# Reading an antibody interface one swap at a time

The target is a DUF6894 domain-containing protein from Bosea sp. PAMC 26642.

Target sequence: MPRFFFTTHDSSSVDIDDEGLDFPNERAAKNAAQRALVDIADEHLPDGERADFKVEVENADHAKIYDASLRFEAREPGQTAEDNDRALDEAADRIAAALKGMR

Starting antibody Fv, with heavy (HC) and light (LC) chains each numbered sequentially: VH: QVQLVESGGGVVQPGRSLRLSCAASGFTISGKKMHWVRQAPGKGLEWVAIIRNKRGLKYYADSVKGRFTISRDNSKNTLHLQMNSLRAEDTAIYYCARFGFPFSGSPSDEDYYVWGQGTTVTVSS VL: QSVLTQPPSVSEAPRQRVTISCSGSSSNTEDLFINWYQQFPGKAPKLLIYYDINRLSGVSDRFSGSKSGTSASLAISGLQSEDEAYYYCAASGDGGRSYVFGGGTKLTVL

Co-folded model of the target and the binder:
Amino acid sequence: MPRFFFTTHDSSSVDIDDEGLDFPNERAAKNAAQRALVDIADEHLPDGERADFKVEVENADHAKIYDASLRFEAREPGQTAEDNDRALDEAADRIAAALKGMR
Amino acid sequence: QVQLVESGGGVVQPGRSLRLSCAASGFTISGKKMHWVRQAPGKGLEWVAIIRNKRGLKYYADSVKGRFTISRDNSKNTLHLQMNSLRAEDTAIYYCARFGFPFSGSPSDEDYYVWGQGTTVTVSS
Amino acid sequence: QSVLTQPPSVSEAPRQRVTISCSGSSSNTEDLFINWYQQFPGKAPKLLIYYDINRLSGVSDRFSGSKSGTSASLAISGLQSEDEAYYYCAASGDGGRSYVFGGGTKLTVL
Repeated sequence: MPRFFFTTHDSSSVDIDDEGLDFPNERAAKNAAQRALVDIADEHLPDGERADFKVEVENADHAKIYDASLRFEAREPGQTAEDNDRALDEAADRIAAALKGMR
Repeated sequence: QVQLVESGGGVVQPGRSLRLSCAASGFTISGKKMHWVRQAPGKGLEWVAIIRNKRGLKYYADSVKGRFTISRDNSKNTLHLQMNSLRAEDTAIYYCARFGFPFSGSPSDEDYYVWGQGTTVTVSS
Repeated sequence: QSVLTQPPSVSEAPRQRVTISCSGSSSNTEDLFINWYQQFPGKAPKLLIYYDINRLSGVSDRFSGSKSGTSASLAISGLQSEDEAYYYCAASGDGGRSYVFGGGTKLTVL
């Protein structure tokens, strides 16, 4: 049976798989990676407003053959892209004022 | 060492209630998939309930739905099974278990799948 | 309808090979990775094989798992009297919301 290695990422850590698991083919290894990704996310949510999860798969030669990722974002009602744009505009105005003061 | 230890079993009459506890050590149960599994005398293994993720989503076998409640106390790292309206057919050894997955950050594969020793519940008049 | 079907019993002579089957009822259930447990009377089950074919550390290489389609098998070679036990296949079910055990197979070494 071919052996595959699964490196997992969450927002705070990387877990490198140095033991590996056997699967009959790449399709089975990819399916296992997708399942692992869902299980990792399930264990860590709700870890806050945003989290990123990733599973990378390598074959026995340690060549990367697959990765899968899952991004979680949670927002409270009322926060919008407009609010974020306003914050950026306010920051730009502060910078512009500081530059004018140099004259 | 990863370990699960059940307690709270005993002999009770039909219609009564009993609360089982499962103390976990060597890992944090918050967020984990935790299960109760039972085995009636001379019978096979029967899955009873799961609690999963940090929100504590709960699912039950049809045979216990509405009568049993799985819960956990993260501050004490303890899993519970509240069993109400007990029936003779609930007589069994009750196990708590973690059915993990590879790559969960465990240093060895034996930490992925952990069973307690079981606690015996007998429902008889 | 997550059902795992096992024969109720199998038997074979010492030093021979036996196979225990486990058949799923669903042909396309996405989470059909089979685990195998060994259980002696009065003891908690012990995991032998996980993710269809992967042997747990410390389990003898006389035990092997295989899977073809919706059917899985546990093979035990070089049978010994201490292999007499109940064997259960199991899998996560309903998208990870449940867990399913087969009915169990009693192995008798003749």

Every structure and binding effect here is a computed prediction, not a lab measurement.

## Step 1: LC Y50->H

LC Y50, a framework residue, rests against L21 in a target loop. Replacing it with histidine is computed to be favorable, and the variant becomes the incumbent.

The smaller ring only grazes L21. Elsewhere, the LC D31 backbone gains a hydrogen bond to target R35, while HC F101 and P102 lose touch with target E43 and L21, respectively. The benefit may come from this resettling of the interface.

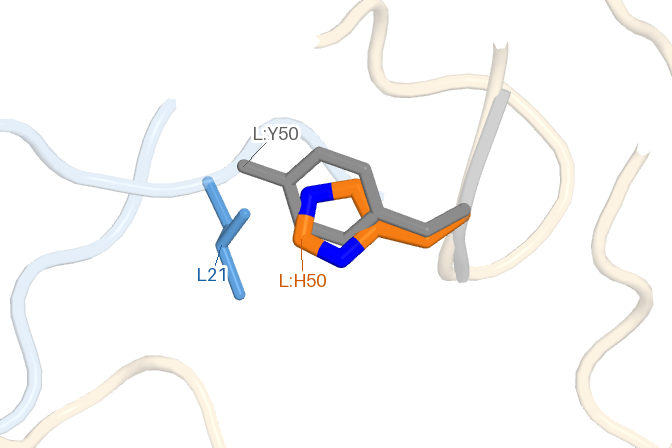
LC Y50->H beside target L21, with the old side chain gray, the new one orange and the target blue. Dashes in these pictures mark polar contacts in a single prediction; the text follows the consensus of the predictions, so the two can differ.

## Step 2: HC F101->I and HC D109->N

Both positions are in CDR-H3, where F101 leans on target I40 and D109 has no lasting partner. Predicted affinity stays about level, and the incumbent stands.

I101 lies against target D39 and E43, while N109 remains unengaged. HC R52 and R55 also pick up contacts near the target's C-terminus, with no evident payoff.

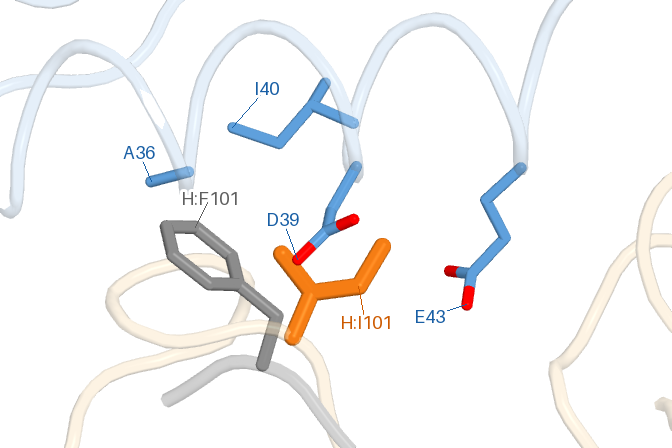
HC F101->I among target A36, D39, I40 and E43.

## Step 3: HC D109->Q and LC N54->Y

HC D109 makes no regular contact, but LC N54, in CDR-L2, nestles against target L21 and D22 and hydrogen-bonds to the D22 backbone. Predicted affinity falls sharply, and the pair is dropped.

The variant cannot be placed reliably on the target. A bulky tyrosine disrupting asparagine's close fit is the likelier cause, though the swaps are not separated.

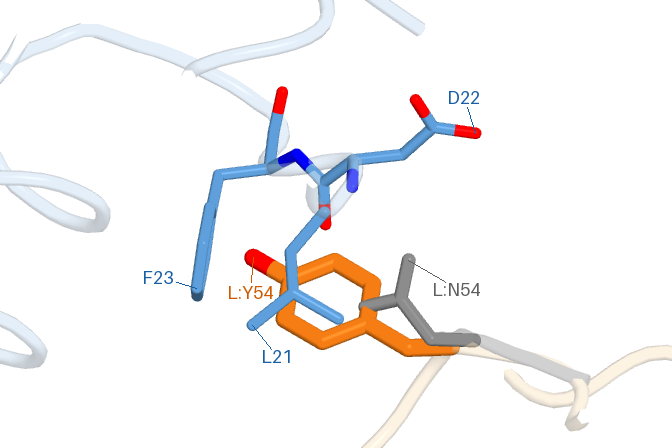
LC N54->Y laid onto the earlier pose, near target L21, D22 and F23.

## Step 4: HC F101->N

The phenylalanine touching target I40 now gives way to a small polar residue. The swap is computed to be roughly neutral and is not kept.

N101 hydrogen-bonds to target D39. That bond may offset the lost hydrophobic contact, or this position may simply contribute little.

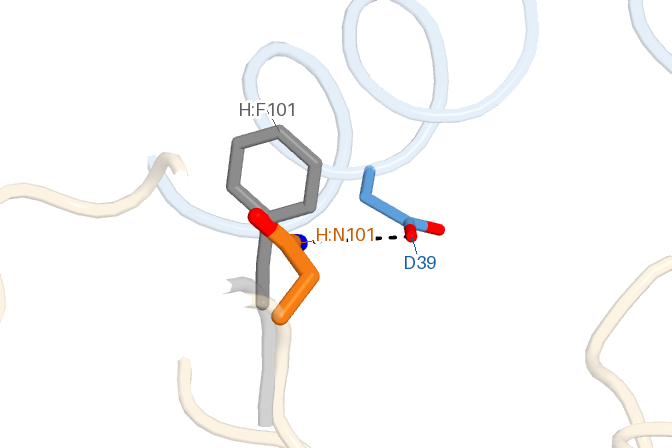
HC F101->N next to target D39.

## Step 5: HC K54->S and LC I53->A

HC K54, in CDR-H2, skims target residues D42 through L45. LC I53, in CDR-L2, sits against target M1 and D22. Shortening both is computed to be unfavorable, so the incumbent holds.

S54 loses its light touch, and A53 keeps M1 but not D22. The LC D31 bond to target R35 also disappears, although HC K33 and R52 gain contacts. Lost packing is a plausible cause, but either swap could be responsible.

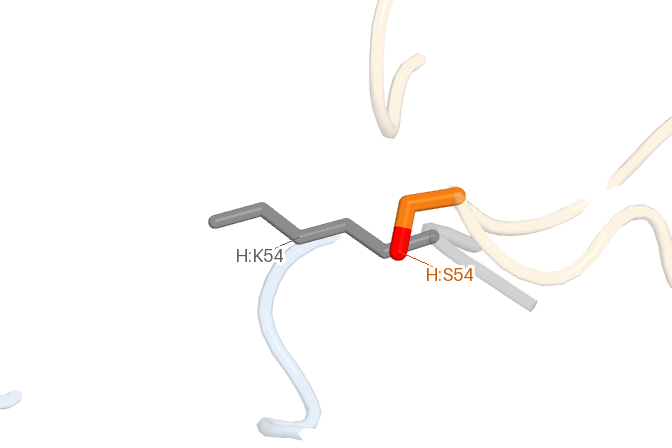
HC K54->S, with no target residue close enough to draw.

## Step 6: HC S104->N

S104, in CDR-H3, just brushes target D15. With asparagine here, predicted affinity hardly moves, and serine stays.

N104 makes the same glancing contact, so the longer polar side chain apparently finds nothing more to hold.

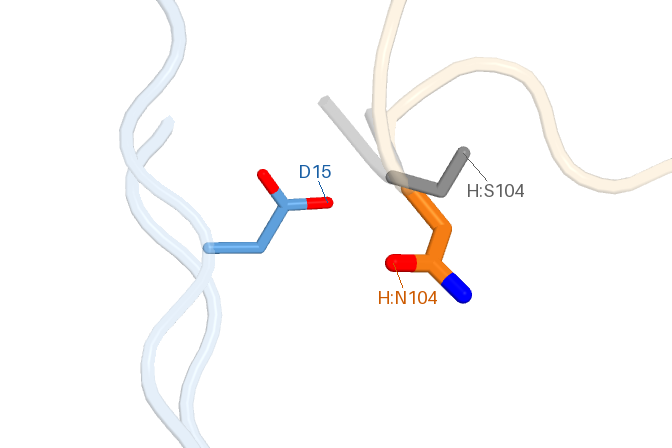
HC S104->N near target D15.

## Step 7: LC D31->T and LC L32->M

These CDR-L1 neighbors both face R35 on a target helix: D31 bonds to it through the backbone, and L32 grazes it. The pair is computed to make little difference and is set aside.

T31 preserves the hydrogen bond, which suggests that the aspartate's charge is dispensable. M32, another nonpolar residue, engages the arginine no more than leucine does.

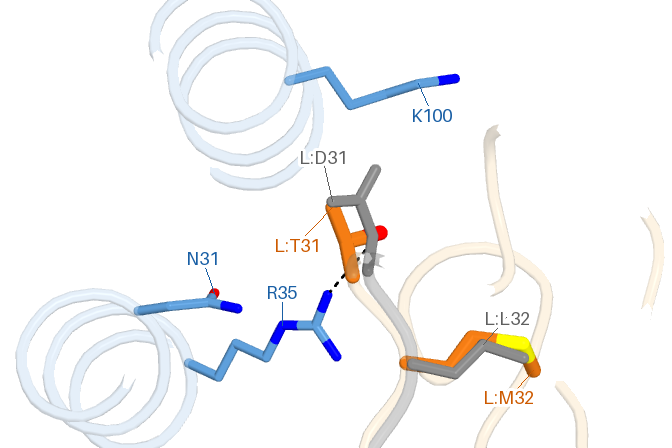
LC D31->T and L32->M with target N31, R35 and K100.

## Step 8: LC I53->T

This time the isoleucine against target M1 and D22 changes alone. Predicted affinity falls, and the incumbent keeps I53.

Threonine holds on to M1 but loses D22, just as alanine does in step 5. The spot seems to need enough nonpolar bulk to cover both.

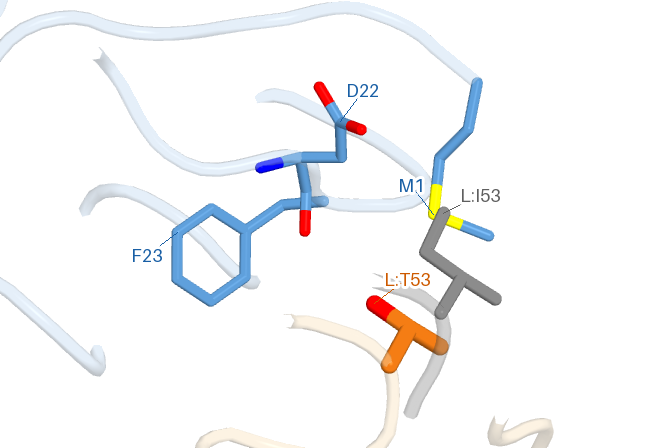
LC I53->T beside target M1, D22 and F23.

## Step 9: LC N54->R

N54 fits against target L21 and D22, bonding to the latter's backbone. Arginine in its place is computed to be strongly unfavorable and is discarded.

As in step 3, no trustworthy binding arrangement emerges, and now a lone swap is responsible. A positive charge might seem suited to this acidic loop, but both results suggest that a compact hydrogen-bonding side chain matters more.

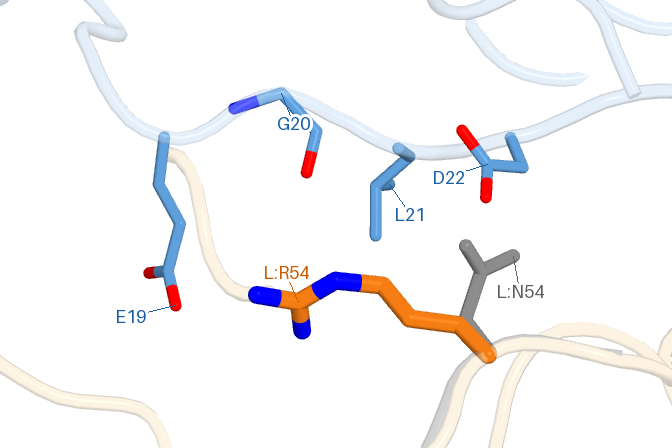
LC N54->R laid onto the earlier pose, along target E19, G20, L21 and D22.

## Step 10: LC D31->M

D31 reaches target R35 through a backbone hydrogen bond. Methionine here makes predicted affinity fall, leaving the incumbent in place.

The bond is gone and M31 finds no replacement, though HC F101 regains target E43. Since threonine preserves the bond, a short polar side chain may help hold the loop in the necessary shape.

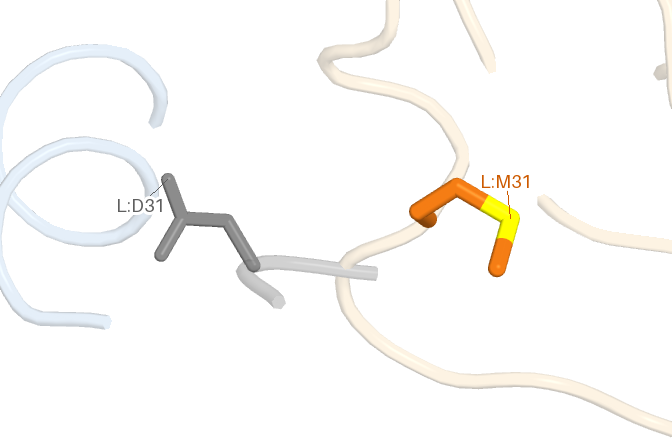
LC D31->M, with no target residue within drawing range.

## Step 11: HC N53->Y and HC S104->F

N53, in CDR-H2, touches and hydrogen-bonds to target D42, while S104 lightly meets target D15. For the two aromatic replacements together, predicted affinity falls steeply, and neither is retained.

The binder shifts on the target. Y53 lies against D42 and L45 without the hydrogen bond, and F104 meets D17. Added bulk and the missing bond probably disturb the fit, but the blame cannot be divided.

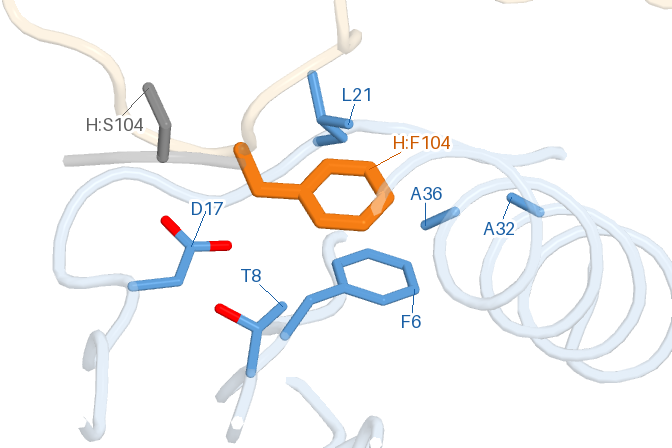
HC S104->F with target F6, T8, D17, L21, A32 and A36.

## Step 12: HC F103->L

F103, in CDR-H3, occupies a largely hydrophobic patch formed by target F6, T8, L21 and A36. Leucine is computed to be favorable, giving a new incumbent that also carries LC H50.

L103 keeps F6 and A36, trading T8 and L21 for A32 and V55. A smaller, branched side chain may settle between the target's strands and helix more comfortably than a flat ring.

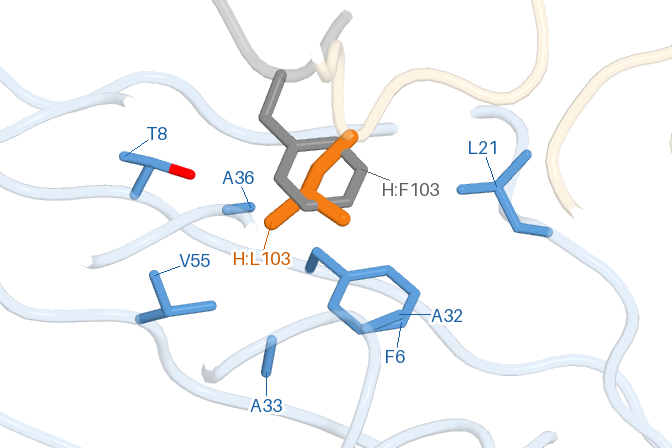
HC F103->L amid target F6, T8, L21, A32, A33, A36 and V55.

## Step 13: HC F101->M and LC L32->E

In the current incumbent, HC F101 rests against target D39, and LC L32 only skims target R35. Predicted affinity rises, and both swaps carry forward.

E32 forms a salt bridge with R35, while M101 has no persistent contact. HC S104 gains a hydrogen bond to target D17, HC L103 exchanges target V55 for A33, and LC F33 loses target N31. The new charge pair is the most appealing explanation, although neither swap is tested alone.

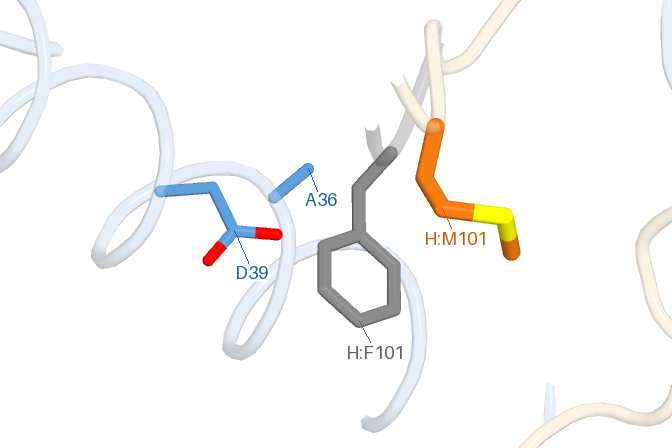
HC F101->M near target A36 and D39.

## Step 14: HC L57->I

L57, in CDR-H2, has no regular partner on the target. Predicted affinity is essentially unchanged with isoleucine, so leucine remains.

I57 is equally unengaged. HC S104 loses its hold on target D17 at no apparent cost, hinting that this bond is secondary.

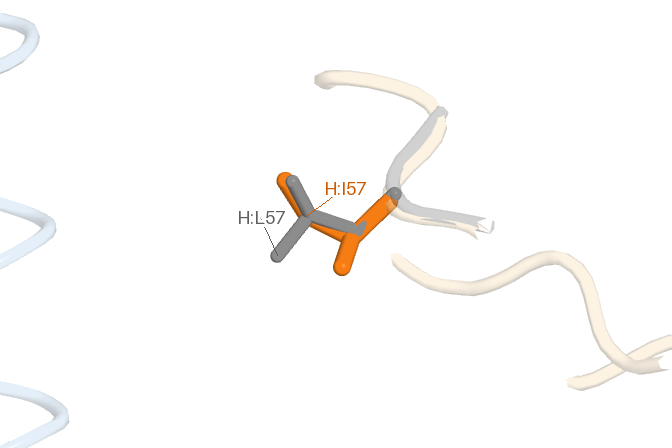
HC L57->I, too far from the target for any of its residues to appear.

## Step 15: LC I53->V

I53 still spans target M1 and D22. Trimming it to valine is computed to be about neutral, and the incumbent is unchanged.

V53 keeps both contacts. Valine is close to threonine in size and shape, so the contrast with step 8 points to nonpolar character as the important property.

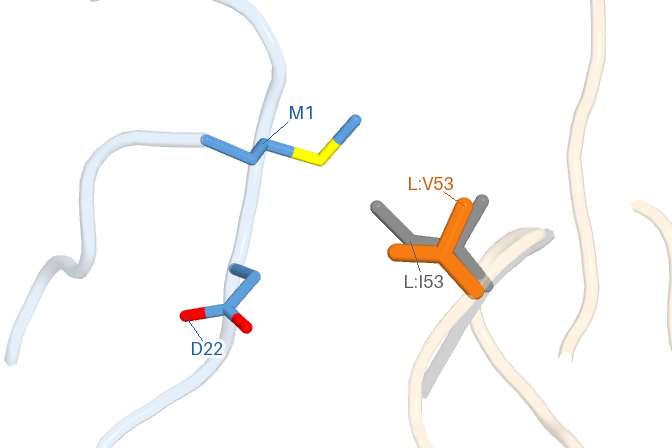
LC I53->V against target M1 and D22.

## Step 16: LC F33->E

F33, in CDR-L1, lies across target F23, A32 and R35. A glutamate here is computed to be unfavorable and goes no further.

E33 forms a salt bridge with R35, but the ring's packing vanishes, as do the bonds from LC D31 and E32 to that arginine. The new acid seems to displace existing partners while giving up a good hydrophobic fit.

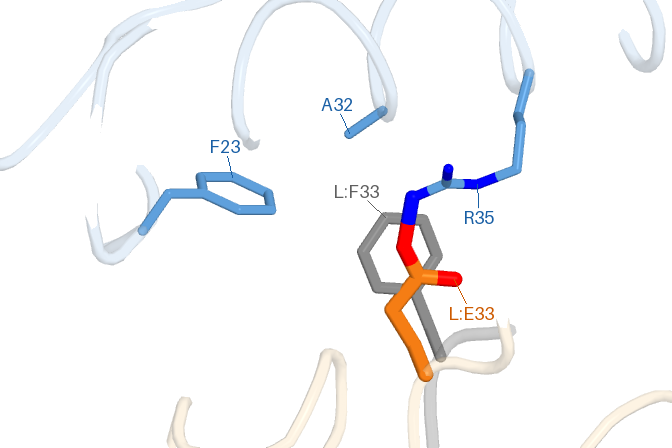
LC F33->E facing target F23, A32 and R35.

## Step 17: HC G31->V and LC E32->K

HC G31, in CDR-H1, lightly touches target D42 and E43, and LC E32 pairs with target R35. With both changed, predicted affinity falls, and the incumbent stays.

K32 puts a positive charge beside R35, where repulsion is likely. V31 presses against E43, which loses its salt bridge to HC R98, and CDR-H3 also sheds contacts with target A33 and D17. Either swap could account for the decline.

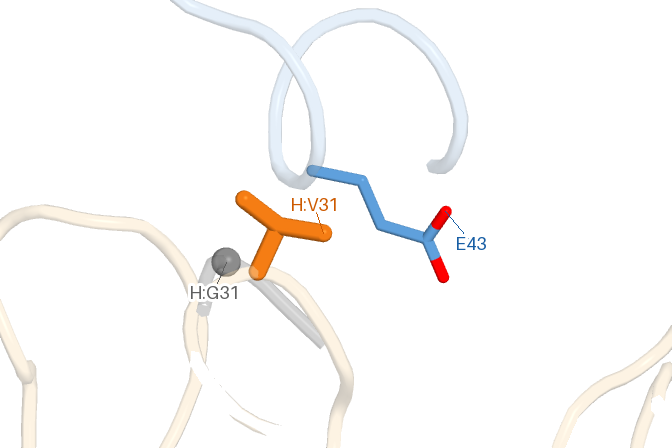
HC G31->V next to target E43.

## Step 18: HC K54->V and HC R98->N

K54 brushes target D42 through L45, while R98, in CDR-H3, forms a salt bridge with target E43. Removing both positive charges is computed to be unfavorable, and the pair is not adopted.

V54 merely grazes E43, and N98 no longer engages the target. The lost salt bridge is the natural suspect, though K54 may also help near this acidic surface.

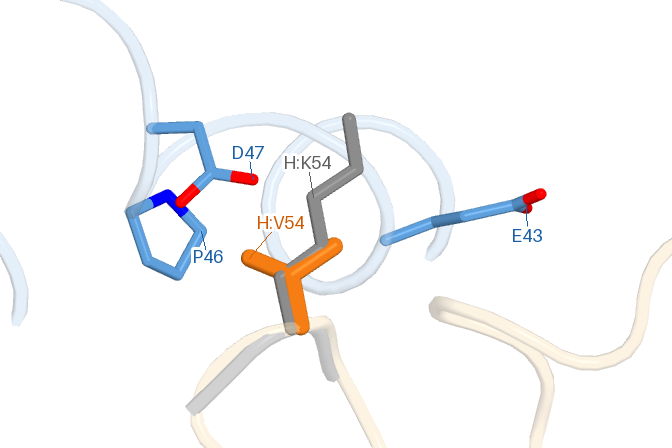
HC K54->V with target E43, P46 and D47.

## The final design

The best design comes from step 13 and combines LC Y50->H, LC L32->E, HC F101->M and HC F103->L. Its predicted affinity is far above the starting antibody's, and its interface is modelled with confidence.

Final sequence: VH: QVQLVESGGGVVQPGRSLRLSCAASGFTISGKKMHWVRQAPGKGLEWVAIIRNKRGLKYYADSVKGRFTISRDNSKNTLHLQMNSLRAEDTAIYYCARFGMPLSGSPSDEDYYVWGQGTTVTVSS VL: QSVLTQPPSVSEAPRQRVTISCSGSSSNTEDEFINWYQQFPGKAPKLLIHYDINRLSGVSDRFSGSKSGTSASLAISGLQSEDEAYYYCAASGDGGRSYVFGGGTKLTVL

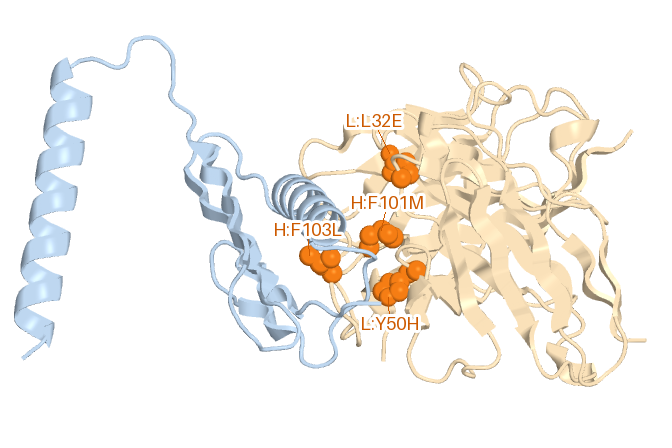
The final complex, with the target pale blue, the binder pale orange and the changed side chains as orange spheres.

## What this target wants

The predictions favor hydrophobic side chains that fit closely. Leucine is preferred to phenylalanine at HC 103, where it ends up among target F6, L21, A32, A33 and A36. LC F33 covers target F23 and A32, and LC Y51 meets L21 and F23. LC 53 takes isoleucine or valine against target M1 and D22.

Along the target's N-terminal loop region, the predictions favor asparagine at LC 54, bonded to the D22 backbone, and histidine over tyrosine at nearby LC 50.

On the helix, they favor complementary charges. HC K33, R52 and R98 pair with target D39, D42 and E43, respectively, and HC N53 adds a hydrogen bond to D42. Target R35 is served by glutamate at LC 32 and by the backbone of a short polar residue at LC 31. HC 101 appears comparatively tolerant.

The clearest things to avoid are a large side chain at LC 54, threonine at LC 53, methionine at LC 31 and trading the LC F33 ring for another acid. Paired swaps also caution against a positive charge beside target R35, stripping positive charge from the heavy chain near target E43, and placing aromatics at both HC 53 and HC 104.